# Fitting a helical minibinder to a response regulator

The surface our binder covers is a patchwork of helices, strands and loops, with hydrophobic side chains lying among charged ones. It belongs to a response regulator from the Rhizobium/Agrobacterium group, made of a CheY-like receiver domain and a Fis-type helix-turn-helix domain.

Target sequence: MTSADLIHSSGHPATARQNAVLIADAEVGTASPLVESLIGKGLHVCLADTADAARRHLRERTISFAIVELVFDDGDGIGLVEAIAARYPRCRTLVHSRFCNLSNAVKAIKSGGSDVLPKPTDVDFLIGVLLNKDLRQPTFRSSFPAPGNVRQEHIRDVYRSCGANVARAARQLSMHRRTLQRLLKRTPLL

Starting binder: MSDEEIYRIALVAVALMALPRYFFGNSEIQKEIYGNLYEIAFKGSEDEIYSYVDKVIKEFEEKKQ

Here is the predicted structure of the unmutated complex.
């Protein structure tokens, strides 16, 4: 008898079919609004306050969703994201971290993360991203500029802040002077 | 997933970090900004992302007045 065969075959009951969320974050406790909301949506929540505890959950239960911090007392979250993706390729893993920067966000996504959100994030929004709702569609409310208008408004603001100096504004915008002149002619009320 | 797609997803995360705490507590505003940032990240440049963040903050501050 090999210990690997016996130990690994003794997993949880075969009758359980509830989707599980691993929350690997030392700041998230059982009474948190995040945990309560996920339970209210019919999900089983596994909490881990260390990277080792999170890895134990991976061995004991199939994980369908994960929310992972980047820094733990006993290790880093990038390695945990990679471990989740290796064991459960279909698991949707969201990084939610106080310690985000461009470098570790790139590493997290490259390691199998689906998205990276900085702390703090509203619980409803966090769960929306986690559960793969189509939140990546743009909305063009009157309160916020449309993406195309953002470029035009940015160009106008830089131009004005440069005292209407085309050469200075073009340098600040990292574009050729002639390109800026063309864009300014297309933009009304400059 | 391509390296370019990875980078663009990471840019959205960085842009969200630049937003002030006064968007916290309003999930509808966060959803709107998230969707618009993804559009810009995949169709525009990094400078356009920062410009969007600045414009959103400016409009929010103007409406508070």

Every structure and every effect on binding here comes from computational prediction, not measurement. The binder has four helices and 65 residues, so any higher residue number belongs to the target. Each mutant is built on the best design so far, which we call the template.

## E48K and Y52V

We begin with E48K and Y52V, and the resulting protein is predicted to be a much looser binder than the template. Both positions lie in helix 4, where E48 forms a salt bridge with target R151 and Y52 rests against V150. Lysine would put like charges together, and valine has much less reach than tyrosine. Either could matter, but the mutant cannot be placed reliably enough to tell. The template stays.

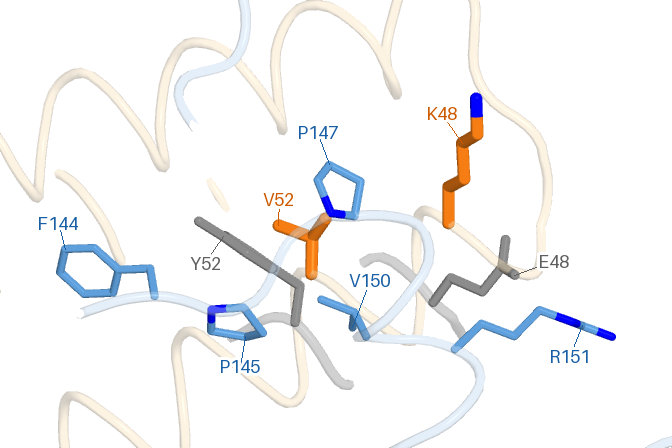
E48K and Y52V laid onto the template's pose near target V150 and R151, with old side chains gray, new ones orange and target residues blue. Here and below, any dashes link polar atoms that lie close in one sampled model; some don't hold up in repeat predictions, and the text doesn't count them.

## D3E, I9P, L16E and Y34F

The D3E, I9P, L16E, Y34F mutant is expected to bind far less strongly. No dependable pose emerges, so we reason from the template. In helix 1, D3 only grazes target K110, while I9 touches I109 and L16 touches P118. Proline could break this helix, and glutamate brings charge to a nonpolar contact. In helix 3, Y34F removes the hydroxyl that bonds to target D115. We cannot apportion the blame, and none is kept.

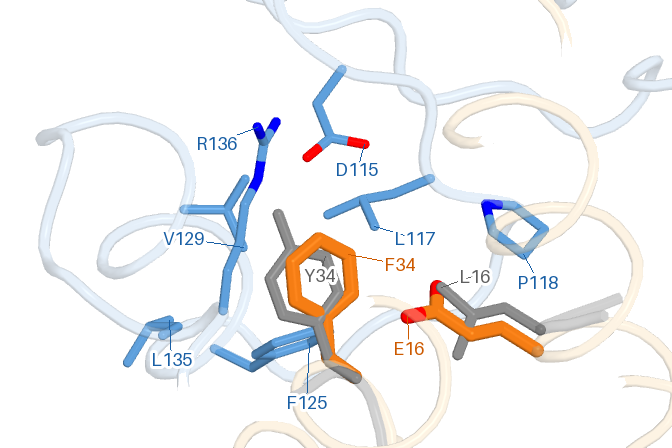
Y34F and L16E laid onto the template's pose, with target D115, P118 and F125.

## Q30F and S51V

Carrying Q30F and S51V, the modelled complex appears about as stable as the template's. In helix 3, Q30 hydrogen-bonds to the backbone of target D122 and touches F125; phenylalanine gives up the bond and lies against T121 and F125. In helix 4, valine loses the bond from S51 to target H154. These bonds may be dispensable, or new packing may offset their loss. The template is unchanged.

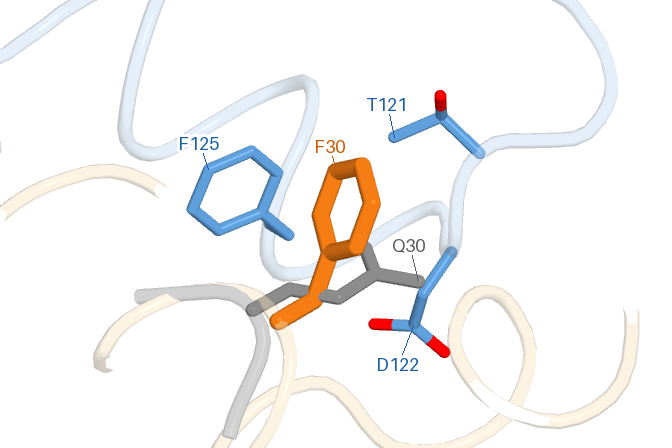
Q30F beside target T121, D122 and F125.

## G35K and E39R

Together, G35K and E39R appear detrimental to predicted binding. Both add long, positive side chains to helix 3. K35 leans on target L135, which glycine only brushed, but R39 largely loses the contacts E39 had with P138 and P147. The binder shifts and the E48 salt bridge to target R151 disappears, perhaps because the added bulk is hard to accommodate. We discard the pair.

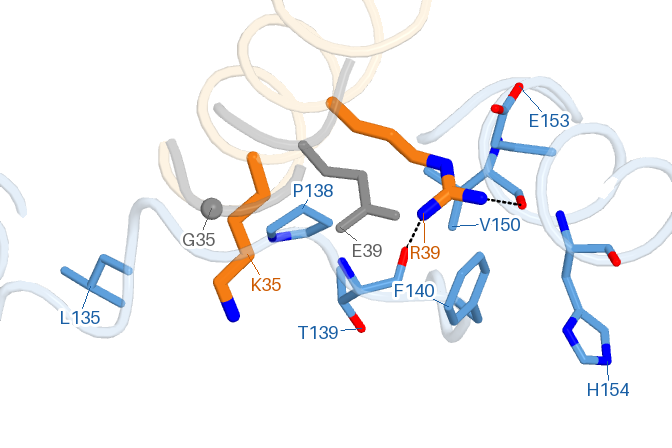
E39R and G35K near target L135 and P138.

## Y7F, I9M, Y38D and E59D

Next come Y7F, I9M, Y38D and E59D, giving what is predicted to be a much looser binder. F7, M9 and D59 keep their target partners, L102, I109 and P145. The clearest change is in helix 3, where Y38 hydrogen-bonds to target D115 and R136. Aspartate makes a salt bridge with R136 but loses D115, and binder Y34 loses touch with V129. A negative charge near D115 may be a poor trade for tyrosine. The template stands.

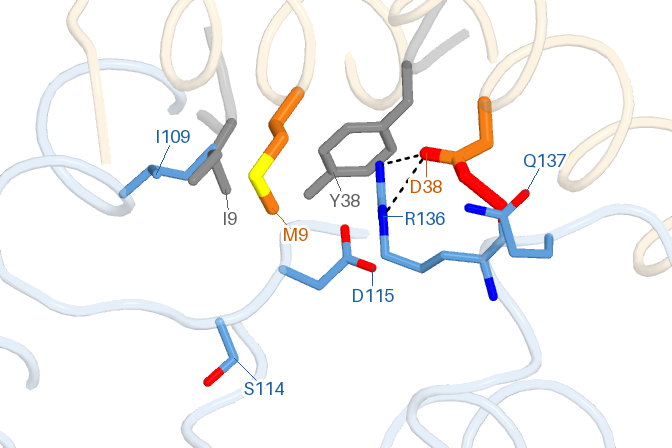
I9M and Y38D with target I109, D115 and R136.

## I6M, L16M, K58P and E59L

The I6M, L16M, K58P, E59L mutant is expected to bind far less strongly. M6 keeps target I109 and K110 but loses V106, while M16 still meets P118. In helix 4, P58 and L59 make no lasting target contact, whereas E59 lay against P145. The pose moves and binder I29 leaves target F144. Proline may distort helix 4, though its effect is not isolated. Nothing carries forward.

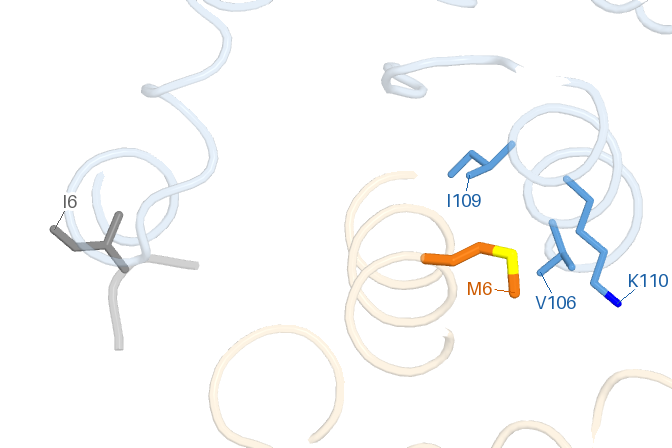
I6M near target V106, I109 and K110, with the template laid onto the new pose.

## A10M, F24Y, G25Y and Y52F

With A10M, F24Y, G25Y and Y52F, the computed complex appears far less stable, and its geometry is uncertain. In the template, A10 of helix 1 fits against target A105 and V106, where methionine may find too little room. In helix 2, F24 covers target P120 to D122 and the G25 backbone bonds to D122, so a ring at position 25 could crowd this approach. Y52F removes a hydroxyl near target V150. The template remains.

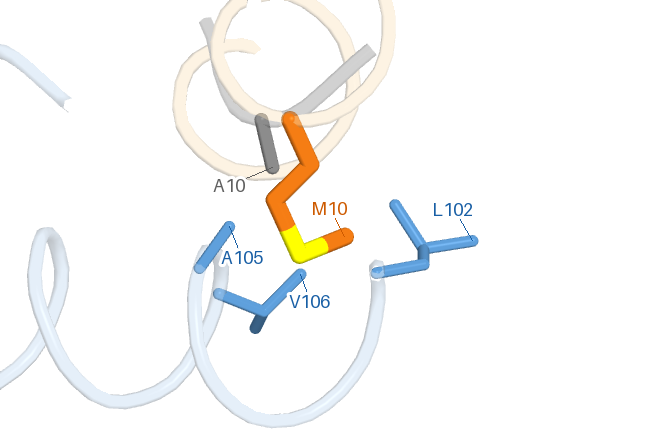
A10M laid onto the template's pose, facing target L102, A105 and V106.

## Q30A and K31F

Q30A with K31F appears beneficial to predicted binding. In helix 3, alanine drops the hydrogen bond to target D122 but still touches F125. F31 keeps lysine's contacts with target F125 and L135 and adds D124. An aromatic ring plausibly suits this largely hydrophobic patch better than a charged chain does. Nearby, binder F24 exchanges its packing against P120 and T121 for a backbone-to-backbone bond with D122, and R21 reaches P120. The credit is shared, and this mutant becomes the template.

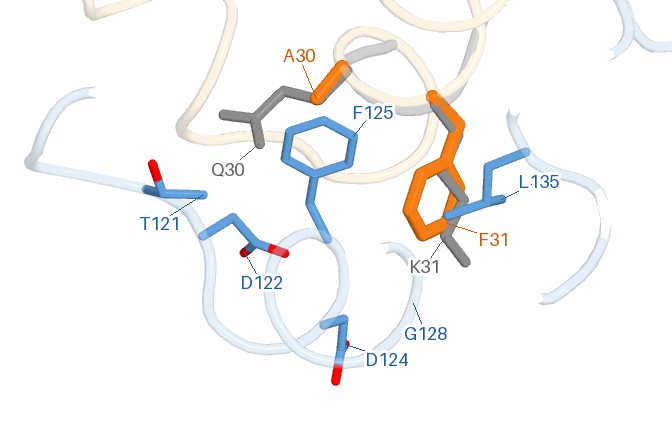
K31F and Q30A around target D122, D124, F125 and L135.

## A13R, F31E, Y34L and N36D

We now evaluate A13R, F31E, Y34L and N36D, and the result is predicted to be a much looser binder. Its position on the target is unresolved. Arginine replaces a small helix 1 residue facing target V116, and glutamate puts negative charge beside D124 and the hydrophobic F125. Leucine cannot reproduce the Y34 bond to D115, while N36 had only marginal contacts. With several plausible causes of harm, we keep the template.

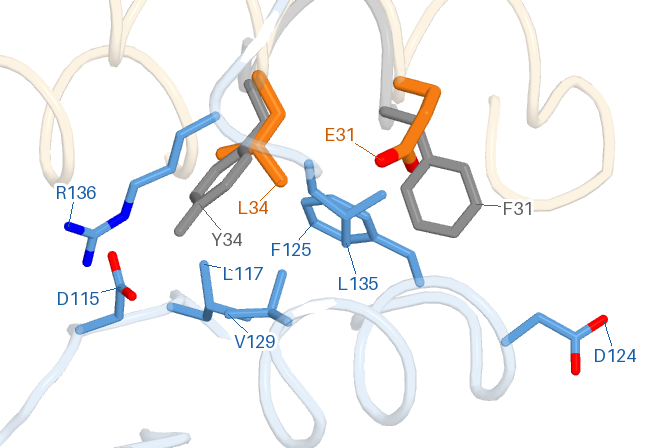
Y34L and F31E laid onto the template's pose near target D115, D124, F125 and L135.

## A13E, R21F, F24Q and Y52A

The A13E, R21F, F24Q, Y52A mutant is expected to bind far less strongly, again without a trustworthy pose. As with arginine, glutamate at position 13 may be too large and polar for target V116. The helix 2 replacements alter R21, which lies against target P118 and P120, and F24, whose backbone bonds to D122. Y52 only skims F144 in this template. All are dropped.

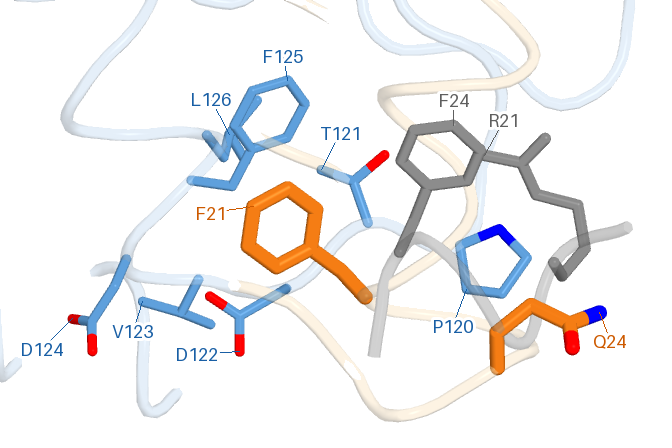
R21F and F24Q laid onto the template's pose beside target P120, T121 and D122.

## L16Y and N26D

Carrying L16Y and N26D, the modelled complex appears far less stable. Tyrosine extends the helix 1 contact from target P118 to L117 and F125, while loop position 26 has no persistent partner before or after. Yet the binder shifts, and F24 loses its backbone bond to target D122. The larger ring may gain its contacts by displacing the binder. The template is retained.

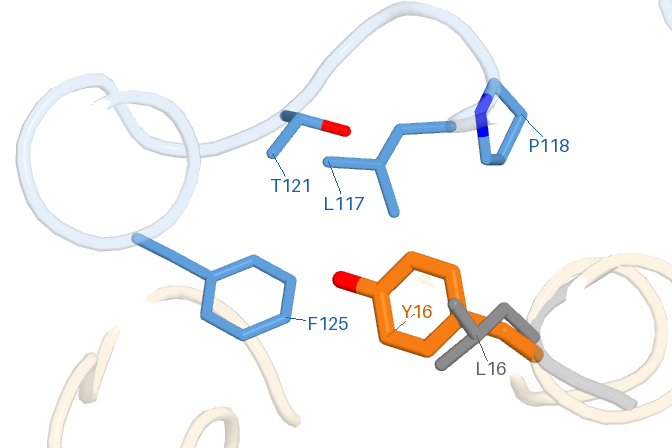
L16Y among target L117, P118 and F125, with the template laid onto the new pose.

## L16Y and E39D

L16Y paired with E39D appears detrimental to predicted binding. Y16 again reaches target L117 and F125, and D39 keeps the contact with P147. The pose shifts again: binder K63 gains a bond to target S143, but I6 leaves V106 and the F24 bond to D122 breaks. This repetition casts suspicion on tyrosine, although it is never tested alone. Neither replacement is adopted.

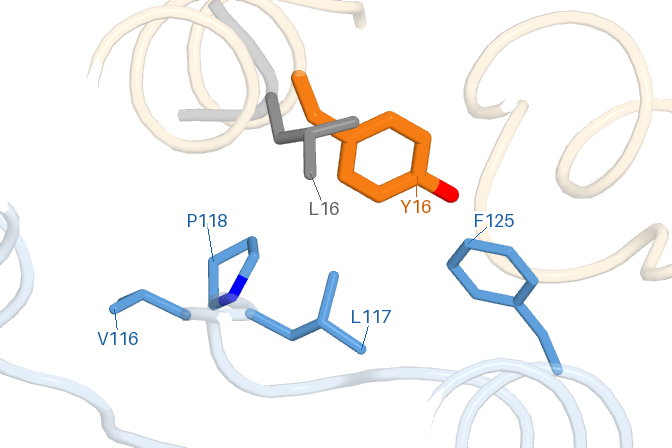
L16Y with target V116, L117, P118 and F125.

## I9L, M17H, F24K and A30Q

Here we test I9L, M17H, F24K and A30Q, and the outcome is predicted to be a much looser binder. L9 still meets target I109. In helix 1, M17 spans target C100, N101 and P118, whereas histidine retains only P118. K24 loses the backbone bond to D122, although Q30 bonds to that residue again. In the shifted pose, binder Y38 no longer bonds to target D115. Restoring one polar contact seems not to cover these losses, and the template stays.

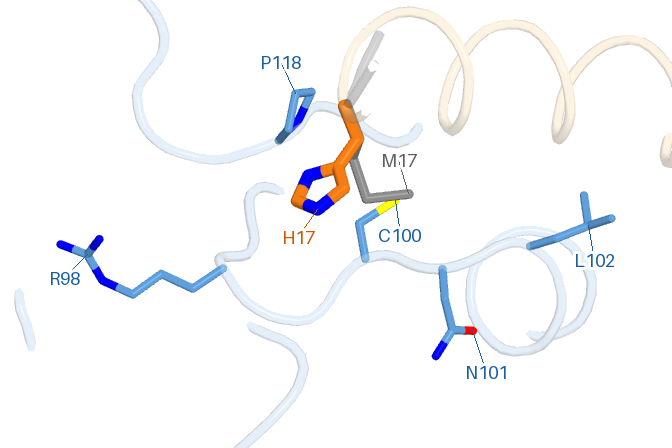
M17H near target C100, N101 and P118.

## M17K, G25S, N26D and E39D

The M17K, G25S, N26D, E39D mutant is expected to bind more strongly. K17 lies along target C100 and P118 and hydrogen-bonds to the C100 backbone. Lysine can offer a methionine-like hydrocarbon stretch with a donor at its tip, which may explain the gain, though no mutant isolates it. S25 and D26 only brush target D122, and D39 lets go of P147. As the pose adjusts, binder Y7 regains target L102. The whole set enters the template.

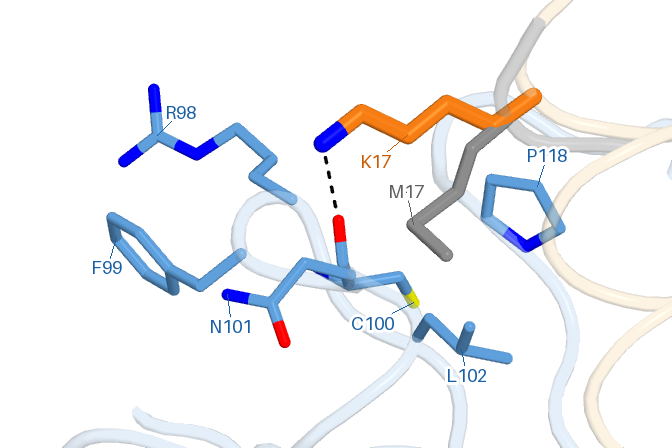
M17K beside target C100, N101 and P118.

## F23V and S25G

With F23V and S25G, the computed complex appears less stable. Both sit in helix 2: position 23 has no regular target contact in either form, and glycine loses serine's faint touch on target D122. Such small changes do not explain the result. The effect may pass through the binder's own shape, since the pose moves, K17 loses its packing against target C100, and the F24 bond to D122 breaks. We keep the template.

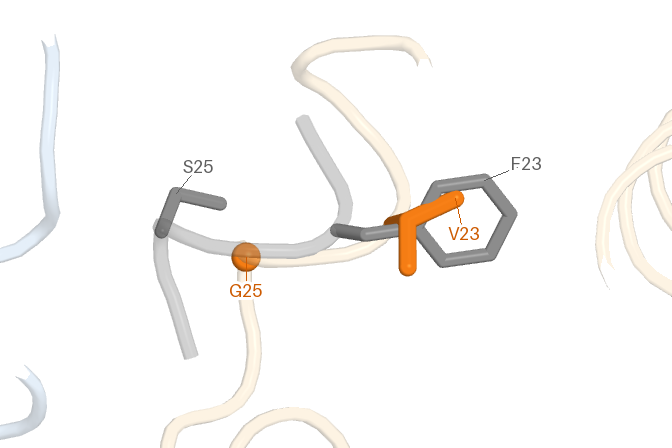
F23V and S25G, with the template laid onto the new pose and no target residue near enough to draw.

## The resulting design

The best design carries M17K, G25S, N26D, Q30A, K31F and E39D. It is predicted to bind better than the start, with a confidently modelled interface.

Final binder: MSDEEIYRIALVAVALKALPRYFFSDSEIAFEIYGNLYDIAFKGSEDEIYSYVDKVIKEFEEKKQ

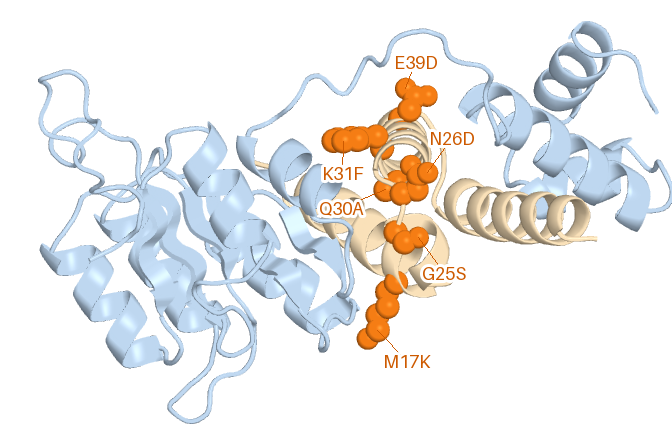
The final complex, with the target pale blue, the binder pale orange and side chains changed from the start as orange spheres.

## What this target wants

Because replacements came in groups, these preferences are inferences. Along helix 1, the predictions favor hydrophobic side chains at binder positions 6, 7, 9 and 14 against target L102, V106 and I109. They favor alanine at 10 and 13, leucine at 16 against P118, and lysine at 17 reaching the C100 backbone. In helix 2, R21 and F24 hold the backbone of target P120 and D122.

In helix 3, the favored arrangement sets A30 and an aromatic F31 against target F125, with tyrosines at 34 and 38 bonding to D115. Binder I29, E32, V56, E59 and K63 cover the target loop from S142 to P145.

The predictions argue against prolines in the helices, bulk at 10, 13 or 16, added negative charge facing target D115 or D124, and changes that cost F24 its backbone bond to D122.